The target was an HMA domain-containing protein from Xanthomonadaceae.

Target sequence: MEFHIRIAGPRVEVEAIKRRLLDLDPAGLVDLDADSGVLRVSTLAQPAELAGVLAAVGHPVAQRDIELQPSVCCGGCSG

Starting antibody Fv, each chain numbered sequentially: VH: QVQLVQSGAEVKKPGASVKVSCKAFGYTFIYRIMHWVRQAPGQGLEWVGWILPFIGRANYAQKFQGRVTMTRDTSISTAYMELSRLRSDDTAVYYCARENKSGESLDIWGQGTMVTVSS VL: DIQMTQSPSSVSASVGDRVTIACRASESIDSYLNWYQQRPGKAPQLLIYAASNLESGVPSRFSGSGSGTDFTLTINSLQPEDFATYYCQQFLKSPFTFGGGTKLEIK

Modelled complex:
Amino acid sequence: MEFHIRIAGPRVEVEAIKRRLLDLDPAGLVDLDADSGVLRVSTLAQPAELAGVLAAVGHPVAQRDIELQPSVCCGGCSG
Amino acid sequence: QVQLVQSGAEVKKPGASVKVSCKAFGYTFIYRIMHWVRQAPGQGLEWVGWILPFIGRANYAQKFQGRVTMTRDTSISTAYMELSRLRSDDTAVYYCARENKSGESLDIWGQGTMVTVSS
Amino acid sequence: DIQMTQSPSSVSASVGDRVTIACRASESIDSYLNWYQQRPGKAPQLLIYAASNLESGVPSRFSGSGSGTDFTLTINSLQPEDFATYYCQQFLKSPFTFGGGTKLEIK
Repeated sequence: MEFHIRIAGPRVEVEAIKRRLLDLDPAGLVDLDADSGVLRVSTLAQPAELAGVLAAVGHPVAQRDIELQPSVCCGGCSG
Repeated sequence: QVQLVQSGAEVKKPGASVKVSCKAFGYTFIYRIMHWVRQAPGQGLEWVGWILPFIGRANYAQKFQGRVTMTRDTSISTAYMELSRLRSDDTAVYYCARENKSGESLDIWGQGTMVTVSS
Repeated sequence: DIQMTQSPSSVSASVGDRVTIACRASESIDSYLNWYQQRPGKAPQLLIYAASNLESGVPSRFSGSGSGTDFTLTINSLQPEDFATYYCQQFLKSPFTFGGGTKLEIK
């Protein structure tokens, strides 16, 4: 599943989020869209687990702010 | 004034279980990852696992998978590590340690809890 | 698992000396490398995180360097209180393994 999370404010510890997500889901992917400030997460982890990781790095969010994407066009979208 | 205070020393027989506690002071307990690390007498440090106190999800070193359980009670800002089916080579000091805010280090350590496993 | 190899296992030095301690990772850990000091009978204390960042309150005679697989802790002008064991730890991914330690003895 893919989730979008808007990260407001300064300095985002994207690498910390990625590293902890990989402990929970070794196949997970994390990417920050620097232009929009949106964190994109592809994972089998539950939204509550994502909320826990974000809280642990100082970016607590409500689970409702973790936006599930209804469909994901991976790899072939640009091509 | 940030500190981690651990429960007292334990003496156990092989096959028993032990549960060590770690009470946090001076920071918001649920907003930091808690790690557990052990040290056998005269030996180096060995990572056991971590817990996300916010939701109670834990991740363990494969060596301990199936024998260790990490839990917490958020109402008293306390983390727990339980190790079952104890063996003599589980004799060690067990530390809790807090992950720093950027996820790069273990910045605050408890005083350690000696667990002795003997026949 | 990422193995961390420290050398030497022990070193004797005099007050005022410069000491270097090496840590090697079995694969690249970028700069996710910590150094801890452990005095006898005490819990470890963080000295350096992310290879080269000095933790608050740590004297400036301690410094760290390296990236990838090879890392060094340097102590300039050894003091009597630096008698301790030093551990490196990789913090890239679990299990967050430690080096075997280097015992520093003051002559």

All structures and binding outcomes here were predicted by a model, not measured.

The first mutant had heavy-chain tyrosine in place of Glu99 and aspartate in place of both Gly103 and Glu104, and it greatly underperformed the starting design in silico. Glu99 had formed a salt bridge with target Arg20, the Gly103 backbone had hydrogen-bonded to target Arg19 and Arg20, and Glu104 had only grazed Arg19. The mutant could not be placed reliably on the target, so its new contacts were unknown. Losing the charge pair was a plausible cause, and the starting design remained the current lead.

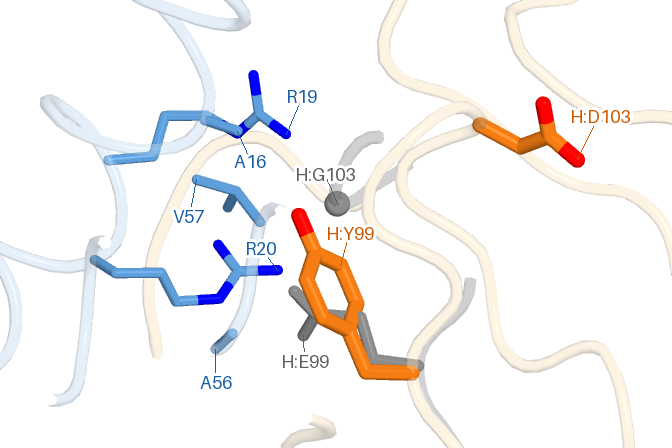
Heavy-chain Glu99Tyr and Gly103Asp overlaid on the earlier pose near target Arg19 and Arg20, with old side chains gray, new ones orange and target residues blue. Here and below, any dashes link polar atoms that lie close in one sampled model; the text goes by what most predictions agree on, which may be fewer bonds.

With tryptophan in place of heavy-chain Glu104 and glutamate in place of light-chain Tyr32, predicted binding was sharply reduced. Tyr32 had lain against target Arg19 and hydrogen-bonded to it, whereas Glu104 was peripheral. No dependable complex emerged. Glutamate can pair with arginine, but it lacks the broad face of a ring, which may have mattered here.

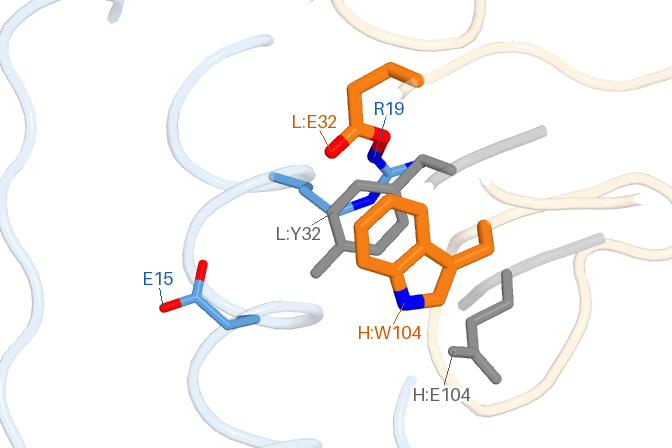
Light-chain Tyr32Glu and heavy-chain Glu104Trp beside target Glu15 and Arg19.

Heavy-chain threonine in place of Ile30, together with alanine in place of Ile33, gave a mutant predicted to bind far more weakly. Ile33 had rested against target Arg20 and Ala56, while Ile30 had no consistent partner. The mutant's position was uncertain, and neither mutation could be blamed individually.

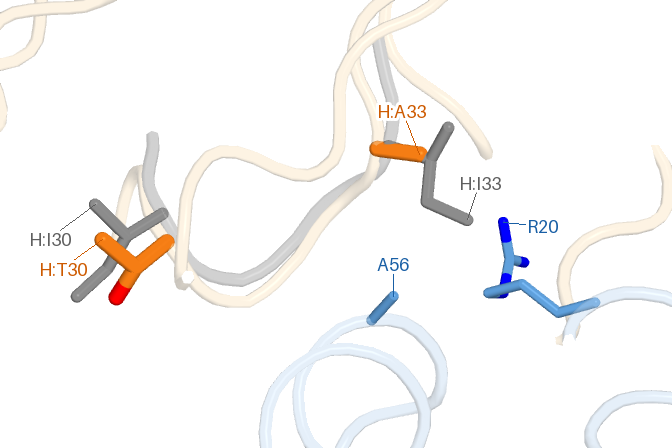
Heavy-chain Ile33Ala and Ile30Thr with target Arg20 and Ala56.

A mutant with heavy-chain valine in place of Leu52 and tryptophan in place of Phe54 underperformed badly in silico. Leu52 had covered target Gly52 and Val53, and Phe54 had covered Gly52 and Ala55. Glycine and alanine leave a shallow helical surface that side chains can approach closely. Shortening one residue while enlarging the other may have spoiled that fit, though no reliable structure was available to show it.

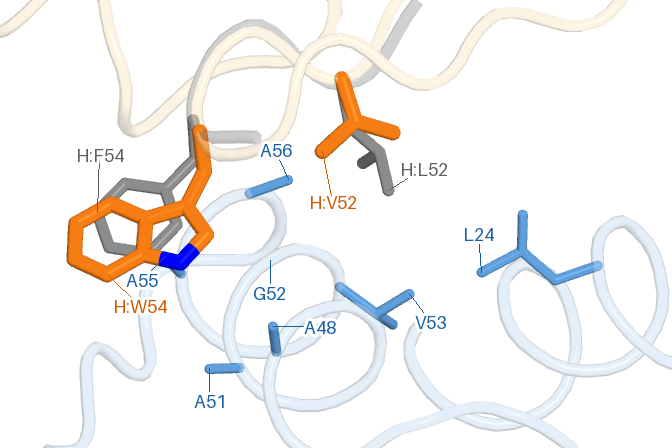
Heavy-chain Phe54Trp and Leu52Val near target Gly52, Val53 and Ala55.

Next, the heavy chain received tryptophan in place of Ile33, tyrosine in place of Asn59 and asparagine in place of Glu99, and predicted binding fell steeply. Ile33 and Glu99 had both engaged target Arg20, while Asn59 had brushed target Asp23. The new contacts were unresolved, but removing the arginine's charge partner while adding bulk nearby offered a possible explanation.

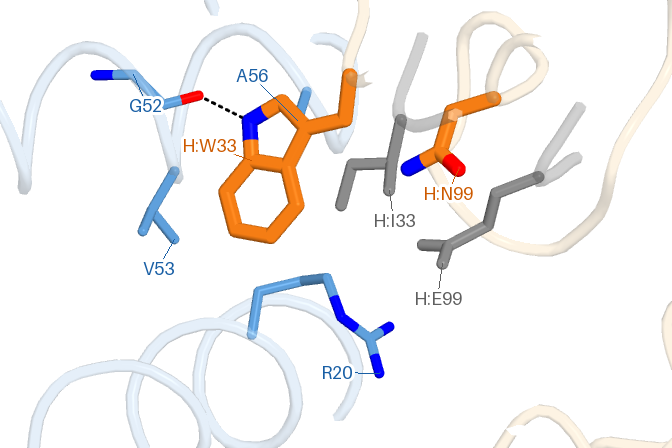
Heavy-chain Ile33Trp and Glu99Asn near target Arg20 and Ala56.

Histidine in place of heavy-chain Ile55, tyrosine in place of heavy-chain Lys101 and tyrosine in place of light-chain Phe91 together greatly reduced predicted binding. Ile55 had leaned on target Glu49, Lys101 had skimmed target Val57, and the Phe91 backbone had hydrogen-bonded to target Arg19. The mutant had no trustworthy placement, and the old contacts did not explain so large a loss.

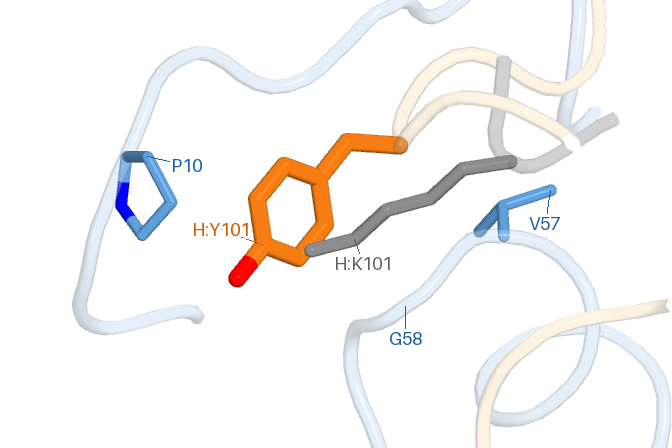
Heavy-chain Lys101Tyr beside target Pro10, Val57 and Gly58.

With heavy-chain histidine in place of Leu52 and glutamine in place of Glu99, the antibody was predicted to bind much more weakly. Its bound arrangement was unclear. Histidine brought polarity to a position that had faced nonpolar target Gly52 and Val53, and glutamine kept glutamate's shape without the charge that had paired with target Arg20. Either could have been costly.

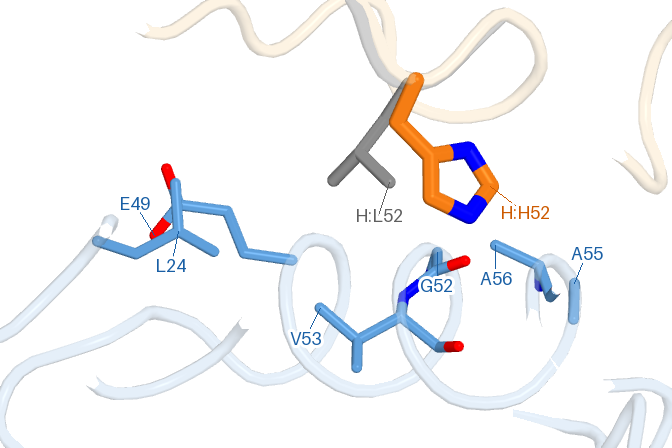
Heavy-chain Leu52His overlaid on the earlier pose near target Gly52 and Val53.

Another mutant combined heavy-chain histidine in place of Arg32, alanine in place of Ile33 and glutamine in place of Lys101, and it underperformed by a wide margin in silico. Arg32 and Lys101 had made only glancing contact with target Ala56 and Val57, respectively, while Ile33 had met Arg20 and Ala56 more fully. Without a credible complex, the cause stayed open.

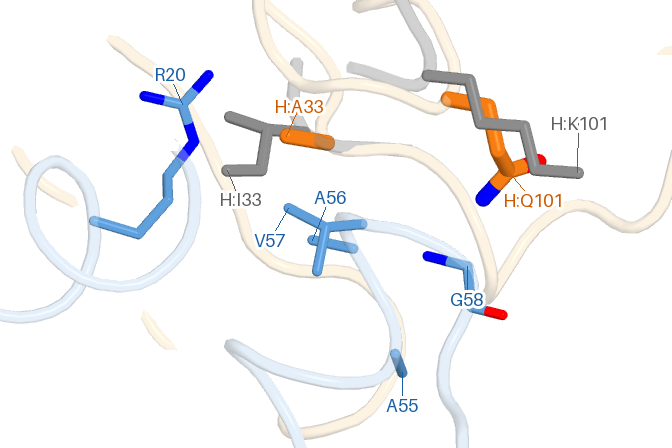
Heavy-chain Lys101Gln and Ile33Ala with target Arg20, Ala56 and Val57.

Heavy-chain leucine in place of Tyr31 and valine in place of Ile55 improved predicted binding. Tyr31 had contacted target Ala55 and Pro60, and Leu31 kept the Ala55 contact in this model. Val55 sat against target Ala48, whereas Ile55 had met Glu49. Smaller aliphatic side chains may have suited this alanine-rich helix, although their separate contributions were unknown. Both were carried forward in the current lead.

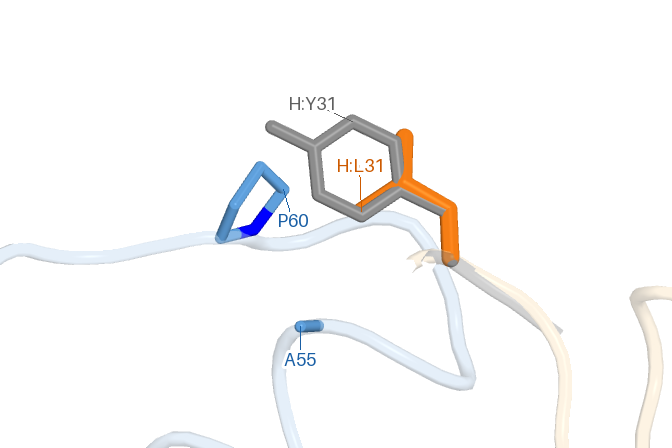
Heavy-chain Tyr31Leu beside target Ala55 and Pro60.

On that background, heavy-chain glutamine in place of Ile33, isoleucine in place of Ser102 and tyrosine in place of Glu104 reduced predicted binding severely. Ile33 had adjoined target Arg20 and Ala56, Ser102 had lightly touched Ala16 and Arg19, and Glu104 had just reached Arg19. The model settled on no clear arrangement. Polarity at position 33 or added bulk in the loop might have interfered.

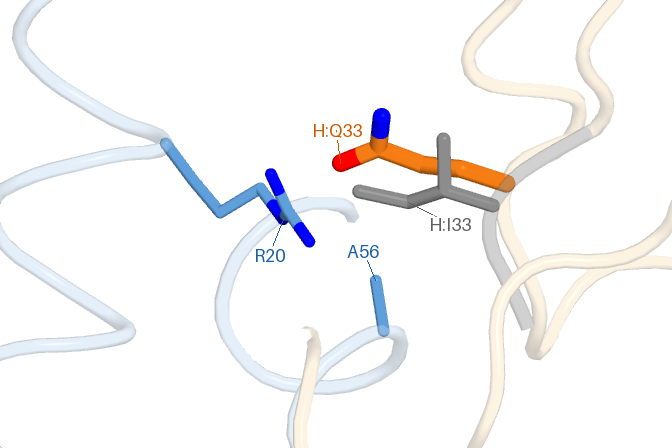
Heavy-chain Ile33Gln near target Arg20 and Ala56.

A mutant carrying heavy-chain histidine in place of Arg32, leucine in place of Phe54 and glutamine in place of Lys101 outperformed the current lead in silico. His32 grazed target Ala56, where Arg32 had lacked a stable contact in that lead. Leu54 retained target Gly52 and Ala55 but gave up Ala51. Gln101 lay against target Gly58, replacing lysine's faint contacts with Ala56 and Val57, and light-chain Phe96 gained contact with target Arg20. A closer overall fit may have accounted for the gain, and this mutant became the current lead. His32 and Gln101 had earlier appeared in a losing combination, which showed how much context mattered.

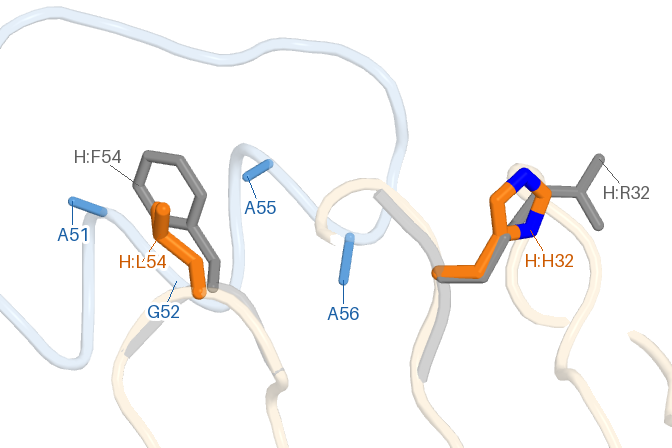
Heavy-chain Phe54Leu and Arg32His with target Gly52, Ala55 and Ala56.

Light-chain glutamate in place of Tyr32, glutamine in place of Phe91 and aspartate in place of Phe96 reduced predicted binding. Tyr32 and Phe96 had pressed against target Arg19 and Arg20, respectively, and the Phe91 backbone had hydrogen-bonded to Arg19. The replacements scarcely reached these arginines, and heavy-chain Gly103 lost its backbone hydrogen bond to Arg20. Added negative charge apparently could not make up for the lost aromatic surfaces.

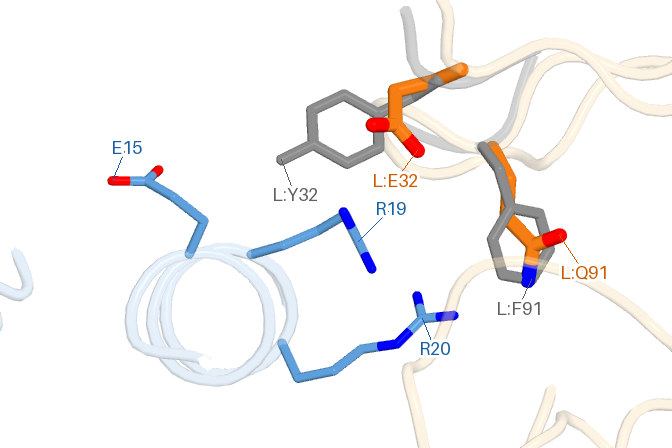
Light-chain Tyr32Glu and Phe91Gln near target Glu15, Arg19 and Arg20.

Given heavy-chain threonine in place of Ile30, tyrosine in place of Leu31 and phenylalanine in place of Leu52, the antibody was predicted to bind far more weakly. In the current lead, Ile30 had brushed target Ala55, Leu31 had spanned Ala55 and Pro60, and Leu52 had covered Gly52 and Val53. The mutant could not be positioned with confidence. Every mutant that replaced Leu52 had lost heavily, suggesting a demanding fit there, but none had changed it alone.

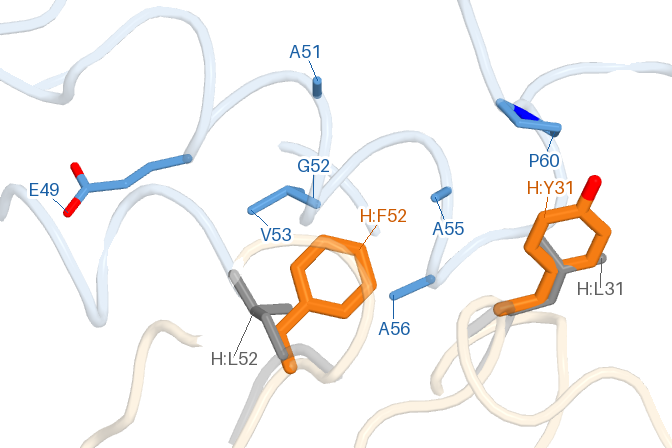
Heavy-chain Leu52Phe and Leu31Tyr overlaid on the earlier pose near target Gly52, Val53, Ala55 and Pro60.

With alanine in place of heavy-chain Ile33, arginine in place of heavy-chain Ser102 and tryptophan in place of light-chain Phe96, the next mutant was predicted to bind more tightly. Ser102 had only skimmed target Ala16 and Arg19, whereas Arg102 lay against target Glu13, a plausible charge match although no salt bridge was seen. Ala33 kept only faint contact with target Arg20 and Ala56, and Trp96 no longer held Arg20 or any other steady partner.

Elsewhere, heavy-chain Leu52 and Leu54 gained contact with target Arg20 and Ala51, respectively, and light-chain Phe91 settled against Arg19. Backbone hydrogen bonds from heavy-chain Gly103 to target Arg20 and from light-chain Ser94 to target Asp23 disappeared. The gain may therefore have reflected wider repacking, and Ile33 proved dispensable in this setting. All three mutations entered the current lead.

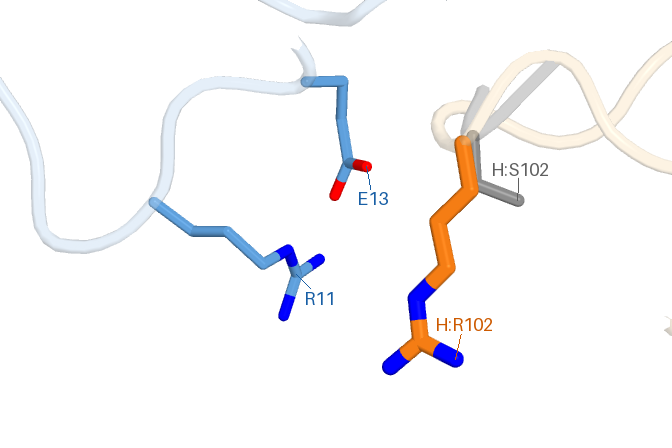
Heavy-chain Ser102Arg beside target Arg11 and Glu13.

Aspartate in place of heavy-chain Leu52, tyrosine in place of heavy-chain Arg102 and tryptophan in place of light-chain Leu92 produced a mutant that greatly underperformed in silico. Leu52 had nestled among target Arg20, Gly52 and Val53, Arg102 had met Glu13, and Leu92 had grazed Arg19. No reliable complex resulted. Putting a carboxylate on a largely nonpolar patch was a likely penalty, perhaps compounded by losing the positive charge near Glu13.

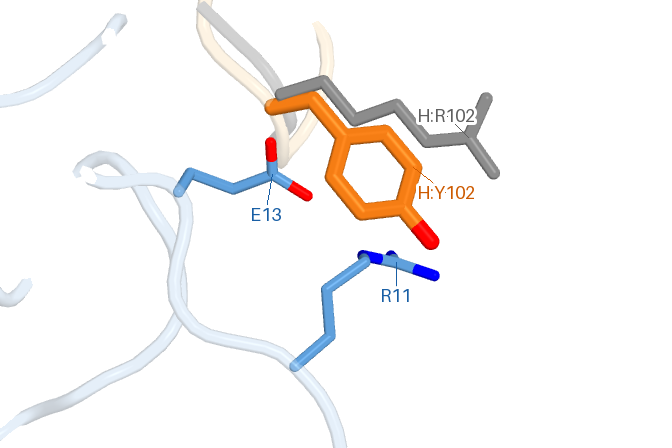
Heavy-chain Arg102Tyr overlaid on the earlier pose near target Arg11 and Glu13.

The best design overall thus carried heavy-chain Leu31, His32, Ala33, Leu54, Val55, Gln101 and Arg102, plus light-chain Trp96. It had a confidently modelled interface and was predicted to bind far more tightly than the starting antibody.

Final sequence: VH: QVQLVQSGAEVKKPGASVKVSCKAFGYTFILHAMHWVRQAPGQGLEWVGWILPLVGRANYAQKFQGRVTMTRDTSISTAYMELSRLRSDDTAVYYCARENQRGESLDIWGQGTMVTVSS VL: DIQMTQSPSSVSASVGDRVTIACRASESIDSYLNWYQQRPGKAPQLLIYAASNLESGVPSRFSGSGSGTDFTLTINSLQPEDFATYYCQQFLKSPWTFGGGTKLEIK

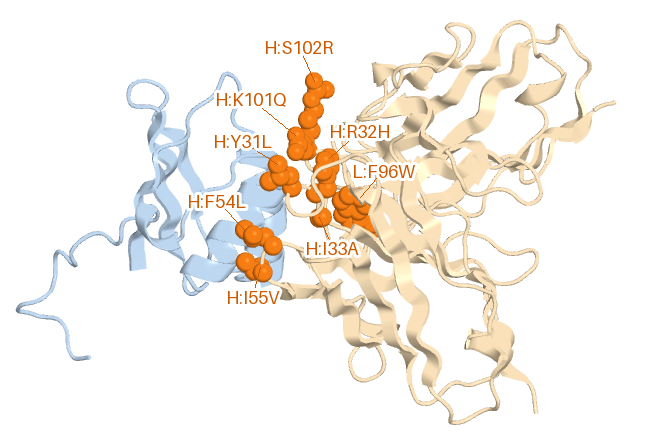
The final complex, with the target pale blue, the binder pale orange and side chains that differ from the start as orange spheres.

For this target, the predictions favored moderately sized aliphatic side chains over the helical surface from Ala51 to Ala55: leucine at heavy-chain positions 31, 52 and 54, and valine at 55. Around target Arg19 and Arg20 they favored aromatic surfaces from heavy-chain Trp50 and light-chain Tyr32 and Phe91, with a backbone hydrogen bond from heavy-chain Gly103. Complementary charges sat at specific sites, with heavy-chain Glu99, Arg57 and Arg102 facing target Arg20, Glu49 and Glu13, respectively. Heavy-chain Gln101 met target Val57, while heavy-chain Trp50 and light-chain Ser94 hydrogen-bonded to target Asp23. Trp50, Arg57 and Ser94 were never varied, and all mutations came in groups, so these preferences were inferences. Within those limits, the predictions argued against neutralizing heavy-chain Glu99, replacing heavy-chain Leu52, or trading the light-chain aromatic rings for acidic or small polar side chains.